Interviewer: The target is the RNA polymerase sigma-24 subunit, ECF subfamily, from Odoribacteraceae, possibly just one domain of it.

Target sequence: MDLIAAVNKKDYKLFGAFFRENFPFLVMFADKYVNDMDMAADIAQEAFIQLWRFEGEFVSPEKVKGFLYTTARNLALNHIKHNQIVDEHLRLQEKDSVLFFRNQIIEEETYQLVHKAVEQLPKQSCKIIQLSLQGYSNQEIADQLNISINSVRTLKQSAYKKLRGILKEHFYLLPLMLKMNFF

Starting minibinder: MTLIEKVQKKFNKIVDKVLDVVDEVLDEADEDEKEDVKAQAGIILIYAGNKEALLEIVEAVKNGDESVLD

Backbone model:
């Protein structure tokens, strides 16, 4: 049920738990094929992306893991085939896992829209939002900026109100600010 | 605490940060925006840590305890 809920109902918290537990093993599985840990990590990430985007319904947890590992194996075999047939300029596609994320989900223009909206905030509110969207707690932000935790709460609430006005229907894009920690 | 446990704790911390940010944006989102935030959450989770941190976690698991593959 929990794994089925994670993938069939797109429950991101259950999916996060499944990802956390299984990602290292999928990387090691893919590495057995490609003997390149960096590429194996890219393959594992893409396999999890295909699992998250899968539009059908899985009937059992075994089918979910079956899909994940089959996808990773196929991606790994395709990588091996490309290396045997095609020379250096196609090998540069391995570096594109981050660009793949940008091109498939988050375009650079979309990222700039969110970034510019946050920069319209007053200087201290901007910094509070940037830190909050990087996963810092209110206490950590208060300590880092040398202000009270109540000031952090107040400025954050005001900043989100302004961001709703600026971003409107694009407000859901705010988690893209986490992207800066991925690079 | 074993090496594997330390590495998983670091990885869990990264995932927890992503979940906290998604929850915060959901709390601040209008009702019609919540589905879109949820739709992006899985993708953001998969790219949550930097590649070096994820590879460090994998290397420690690989070298520390092959039985975790069960």
């Amino acid at each position: 049920m929990d794994l089925i809920a994670a993938v069939n109902k797109k429950d991101y918290k259950l999916f996060g738990a499944f990802f956390r537990e299984n990602f290292p093993f999928l990387v090691m599985f893919a590495d057995k094929y490609v003997n390149d840990m960096d590429m194996a990590a890219d393959i594992a990430q893409e396999a999890f992306i295909q699992l998250w985007r899968f539009e059908g319904e899985f009937v059992s947890p075994e089918k979910v893991k079956g899909f994940l590992y089959t996808t990773a194996r196929n991606l790994a075999l395709n990588h091996i085939k490309h290396n045997q047939i095609v020379d250096e300029h196609l090998r540069l596609q391995e570096k594109d896992s981050v660009l793949f994320f940008r091109n498939q989900i988050i375009e650079e223009e979309t990222y700039q829209l969110v970034h510019k909206a946050v920069e319209q905030l007053p200087k201290q509110s901007c910094k509070i939002i940037q830190l909050s969207l990087q996963g810092y707690s209110n206490q950590e932000i208060a300590d880092q900026l040398n202000i009270s935790i109540n000031s952090v709460r107040t400025l954050k609430q005001s900043a989100y109100k302004k961001l709703r006005g600026i971003l409107k229907e694009h407000f859901y894009l705010l988690p893209l600010m986490l992207k800066m920690n991925f690079f | 605490m074993t090496l594997i446990e330390k590495v998983q704790k670091k990885f869990n911390k990264i995932v927890d940060k992503v979940l906290d940010v998604v929850d915060e944006v959901l709390d601040e989102a209008d009702e019609d925006e919540k589905e879109d935030v949820k739709a992006q959450a899985g993708i953001i989770l998969i790219y949550a840590g930097n590649k070096e941190a994820l590879l460090e976690i994998v290397e420690a698991v690989k070298n520390g305890d092959e039985s975790v593959l069960d």

Designer: All structures and binding outcomes here are model predictions, so experiments might show something different.

Interviewer: What happens to binding if we edit the binder with L45F and V58I?

Designer: It is predicted to weaken. In the binder's second helix, L45 rests against target G16 and V58 against target M37. Both replacements are larger and may crowd those spots, but the variant cannot be placed reliably, so that is only an inference. The starting design stays the baseline.

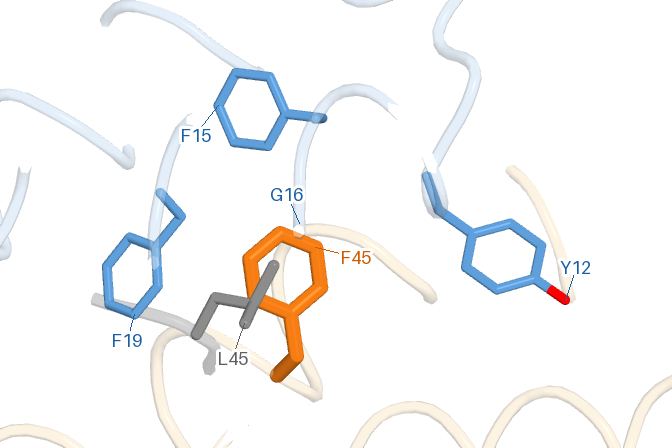
L45F beside target Y12, F15, G16 and F19, with the old side chain gray, the new one orange and target residues blue. Each close-up shows one of several predicted models, with close polar atoms joined by dashes; the text follows the consensus of the predictions, so the two can differ.

Interviewer: Do V37I and G42A leave binding unchanged?

Designer: No, predicted binding goes down. Binder V37 touches target Y172, while G42 only grazes target F15 and W52. Glycine may let the helix approach those rings closely, though the variant's position is too uncertain to tell which added carbon matters.

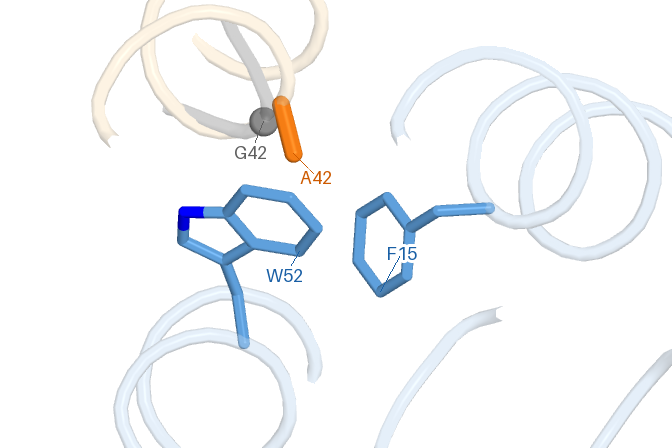
G42A near target F15 and W52, with the variant laid onto the earlier pose.

Interviewer: Is binding gained or reduced with K17E and L54N?

Designer: Reduced, in the prediction, with no dependable binding arrangement. K17, in the binder's first helix, lies against target G135, and L54 covers target F23. One edit reverses a charge, and the other offers a polar amide to an aromatic ring that probably prefers leucine.

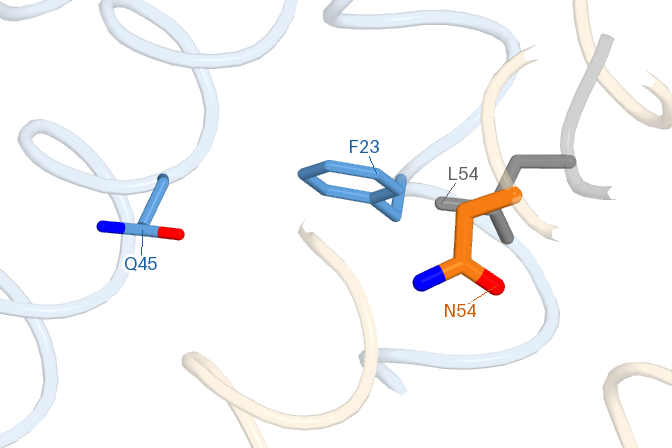
L54N with target F23 and Q45.

Interviewer: My colleague thinks the Q40T, L55R and V58W variant binds more poorly than the baseline. Is that true?

Designer: The prediction agrees, by a wide margin. Binder Q40 meets target Y172, L55 sits on target M37, D38 and A41, and V58 shares M37. Arginine might seem suited to D38, but it and a bulky tryptophan could overfill that patch. No trustworthy complex emerges to check this against.

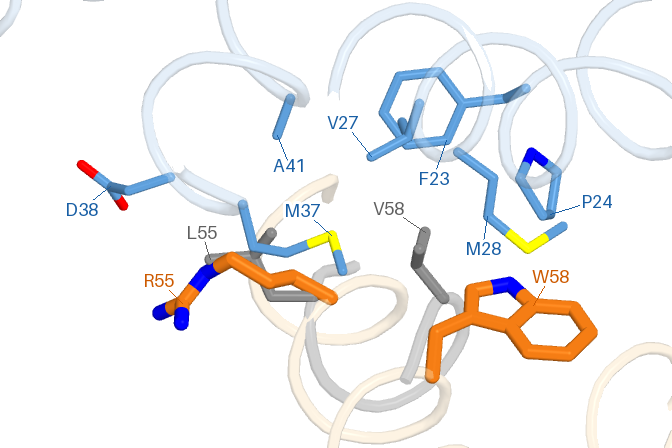
V58W and L55R near target M37, D38 and A41, with the variant laid onto the earlier pose.

Interviewer: Are F11L and I46L an upgrade over the baseline?

Designer: No, a large predicted downgrade, and the binder's placement becomes unclear. Binder F11 lies across target F19, R20 and F23. I46 nestles among target F15, F19, Q45, F48 and I49. Leucine keeps both positions hydrophobic, so I suspect shape matters as well as greasiness.

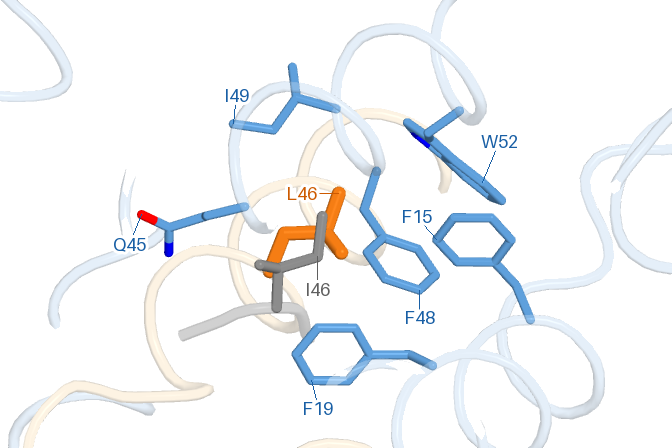
I46L among target F15, F19, Q45, F48, I49 and W52.

Interviewer: Suppose someone swaps in V22T and A48L. Would that be an upgrade?

Designer: No, binding is expected to fall sharply. Binder V22 leans on target Y12, and A48 just brushes target F182. Threonine puts a hydroxyl into a nonpolar contact, and leucine needs more room than alanine. Either could explain why no convincing fit appears.

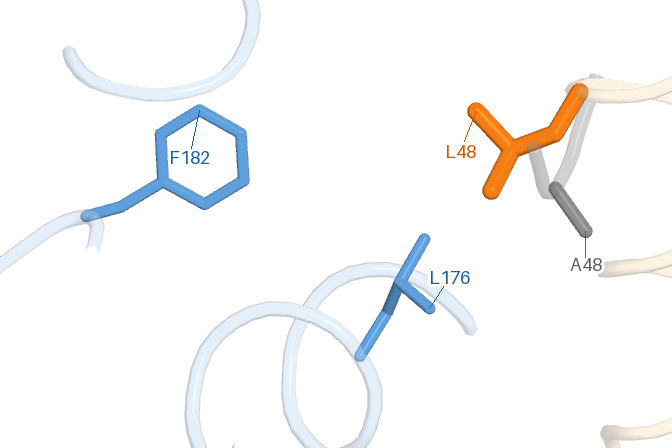
A48L near target L176 and F182.

Interviewer: What happens with L19T and I43F?

Designer: Predicted binding gets much weaker, with no clear docking position. Binder L19 also contacts target Y12, while I43 sits against target I49 and W52. A short, polar threonine could leave Y12 poorly covered, but I cannot separate that from the effect of the new ring at 43.

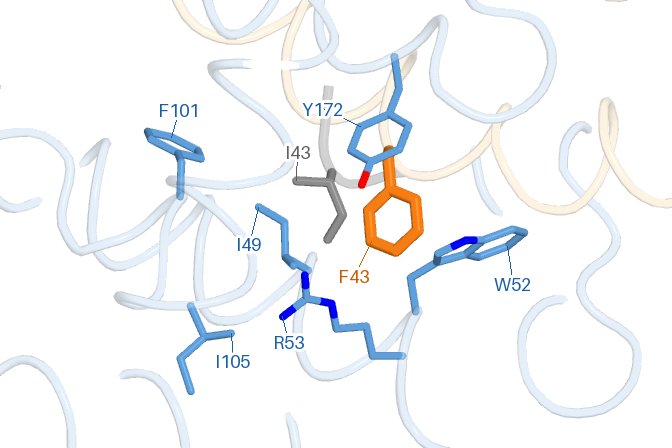
I43F with target I49, W52, R53 and Y172.

Interviewer: Do V7M, F11M and I43L leave binding unchanged?

Designer: No, predicted binding goes up, and this becomes the baseline. Binder V7 has no lasting contact, whereas M7 reaches target P24 and M28. M11 keeps the partners of F11 and adds P24. L43 retains target I49 and W52 and adds R53 and I105. Flexible methionines may follow this surface well, though the edits share the credit. The gain comes despite binder K62 losing its salt bridge to target D31.

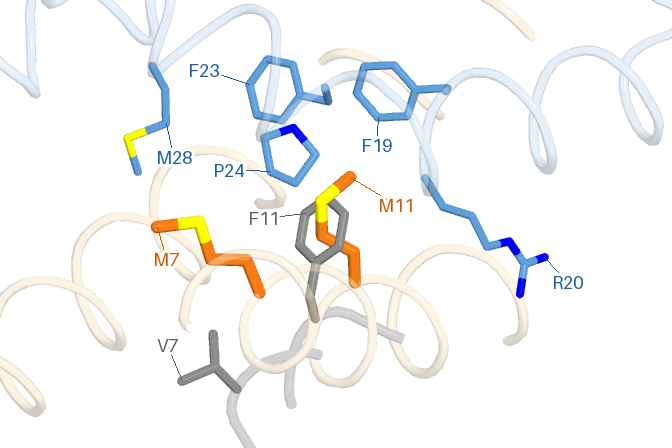
F11M and V7M against target F19, R20, F23, P24 and M28.

Interviewer: Is binding gained or reduced with Q40E, L45R and Y47L?

Designer: Greatly reduced, by the prediction. Binder Q40 skims target I105, L45 rests on target G16, and Y47 spans target Q45, I49 and I105. Placing charges near nonpolar surface while removing a broad ring seems costly, although the variant's own contacts cannot be resolved.

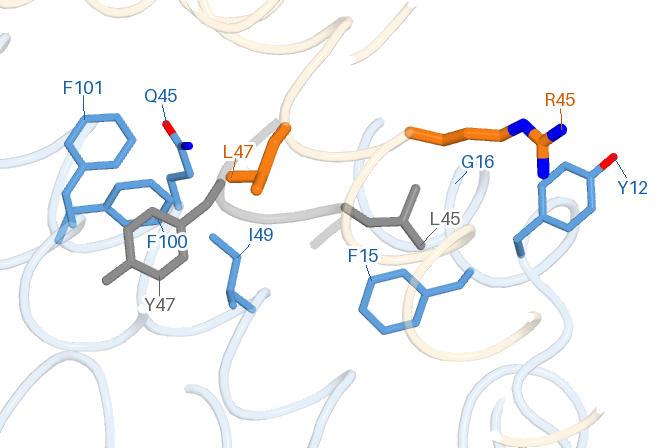
Y47L and L45R near target Y12, G16, Q45 and I49.

Interviewer: My colleague expects Q8E with V37I to bind more poorly than the baseline. Do you agree?

Designer: Yes, modelled binding is far poorer. Binder Q8 hydrogen-bonds to the backbone of target E21, while E8 loses that bond and merely brushes target R20. Glutamate lacks the amide's hydrogen donor and may be repelled by E21. I37 adds only a faint touch on target R164. The binder also shifts, and its D16 loses a salt bridge to R20.

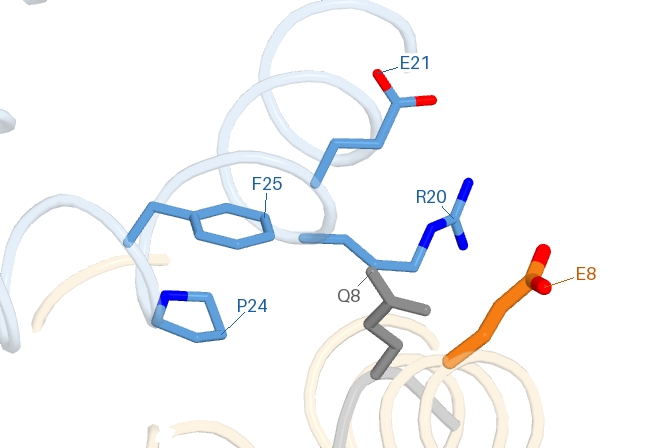
Q8E beside target R20, E21, P24 and F25.

Interviewer: Are A39F and N50G an upgrade?

Designer: Yes, a predicted upgrade, and both carry into the new baseline. Binder A39 has a backbone hydrogen bond to target W52. F39 keeps it and adds side-chain contact with that tryptophan, a plausible aromatic pairing. G50 only grazes target F19 and F23, where N50 sat against F19. Whether glycine helps or is simply tolerated remains open.

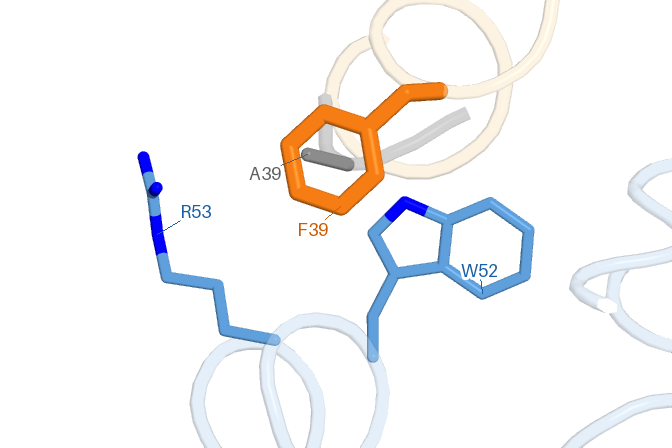
A39F beside target W52 and R53.

Interviewer: Suppose we swap in I4F and I46V. Would that be an upgrade?

Designer: No, a predicted downgrade. Binder F4 meets target P24 and F25, just as I4 does. V46 keeps the neighbors of I46 and even gains a backbone hydrogen bond to target Q45, while binder M7 loses target M28. The contacts explain little, though valine may fill its aromatic pocket less completely.

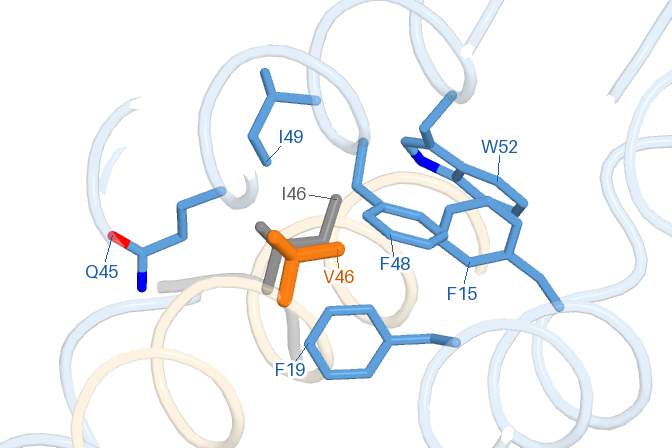
I46V among target F15, F19, Q45, F48, I49 and W52.

Interviewer: What happens if we go with Q40K and L43F?

Designer: Predicted binding improves, making this the baseline. In the preceding baseline, binder L43 touches target W52, R53 and Y172. F43 gives up Y172 but regains I49, and a flat ring plausibly suits that surface. K40 holds no consistent contact, where Q40 had only glancing ones, though it could still contribute. F43 also appeared in the weaker variant with L19T, so its partner edit or surroundings may have been the trouble there.

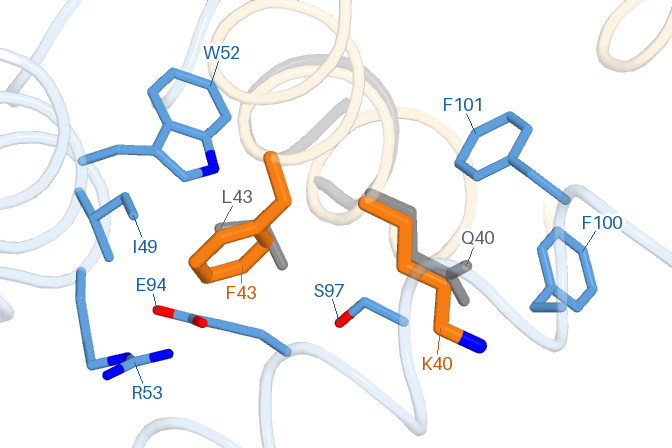
L43F and Q40K near target I49, W52, R53 and E94, with the old binder laid onto the new pose.

Interviewer: Do L45Y and G49I leave binding unchanged?

Designer: No, predicted binding drops steeply, and the binder finds no definite seat. Binder L45 now contacts target Y12, and G49 lies just within reach of target F19. Both edits add bulk where the helix probably needs to sit close.

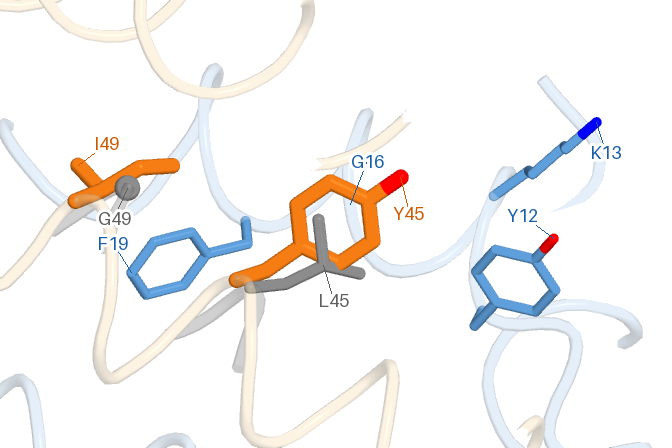
L45Y and G49I near target Y12, K13, G16 and F19.

Interviewer: Is binding gained or reduced with D16Q and V22L?

Designer: Reduced, according to the prediction. Neutral Q16 gives up the salt bridge between binder D16 and target R20. L22 keeps the contact V22 has with target Y12 and adds P175, but the binder shifts. The extra nonpolar contact apparently cannot make up for the other changes.

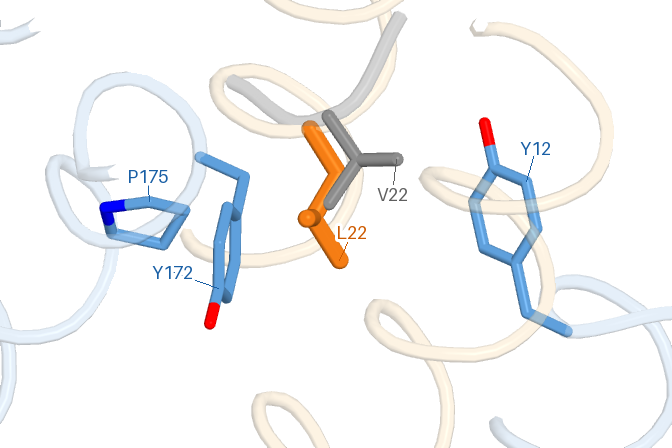
V22L with target Y12, Y172 and P175, with the old binder laid onto the new pose.

Interviewer: My colleague thinks Q8R with F43L binds more poorly than the baseline. What is your view?

Designer: Your colleague matches the prediction, and the loss is large. Binder R8 keeps the backbone hydrogen bond to target E21 and adds a salt bridge to it, trading target P24 for F25. L43 keeps target W52 and R53 but loses the contact F43 has with I49. The binder moves, and its K51 loses a salt bridge to target D38. An attractive new charge pair evidently does not guarantee a better overall fit.

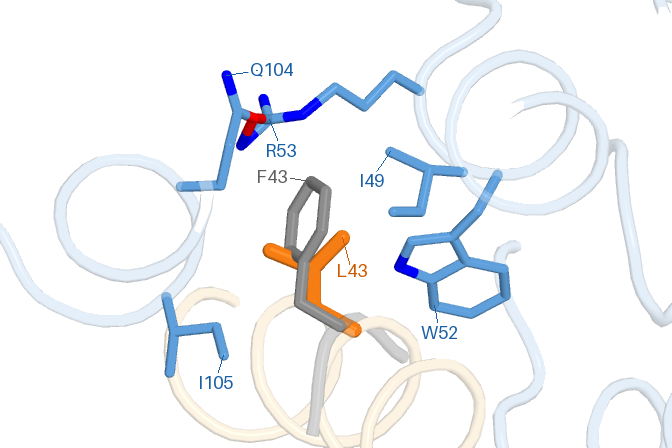
F43L near target I49, W52 and R53, with the old binder laid onto the new pose.

Interviewer: Which design comes out best overall?

Designer: The baseline set by Q40K and L43F. Relative to the start, it carries V7M, F11M, A39F, Q40K, I43F and N50G. It is predicted to bind far better, with a confidently modelled interface.

Final sequence: MTLIEKMQKKMNKIVDKVLDVVDEVLDEADEDEKEDVKFKAGFILIYAGGKEALLEIVEAVKNGDESVLD

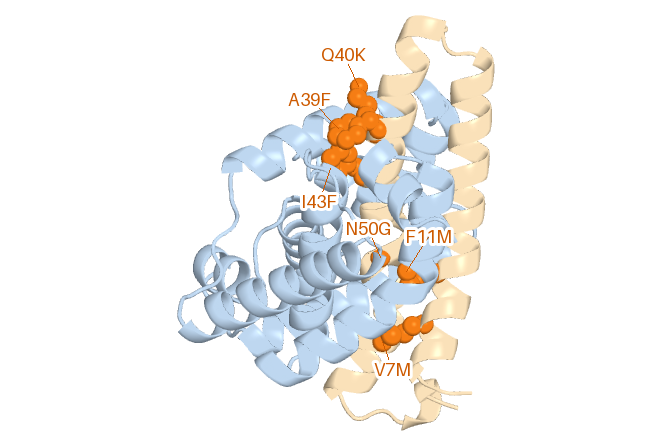
The whole final complex, with the target pale blue, the binder pale orange and side chains that differ from the start as orange spheres.

Interviewer: What does this target want from a binder?

Designer: The predictions favor closely fitted hydrophobic side chains on both helices. That means methionines at binder 7 and 11 around target P24, phenylalanines at 39 and 43 against target W52, and isoleucine at 46 among target F15, F19 and F48. Binder L19, V22 and L45 cover target Y12, while L54 and V58 meet target F23 and M37.

They also favor keeping the polar anchors: binder Q8 with the backbone of target E21, D16 with target R20, D23 with target Y12 and K13, and K51 with target D38 and D42.

They disfavor added bulk at binder 42, 45, 48, 49 and 58, and polar replacements at 19, 22, 54 and 55. Since every trial combines edits, these preferences are inferences from the combinations.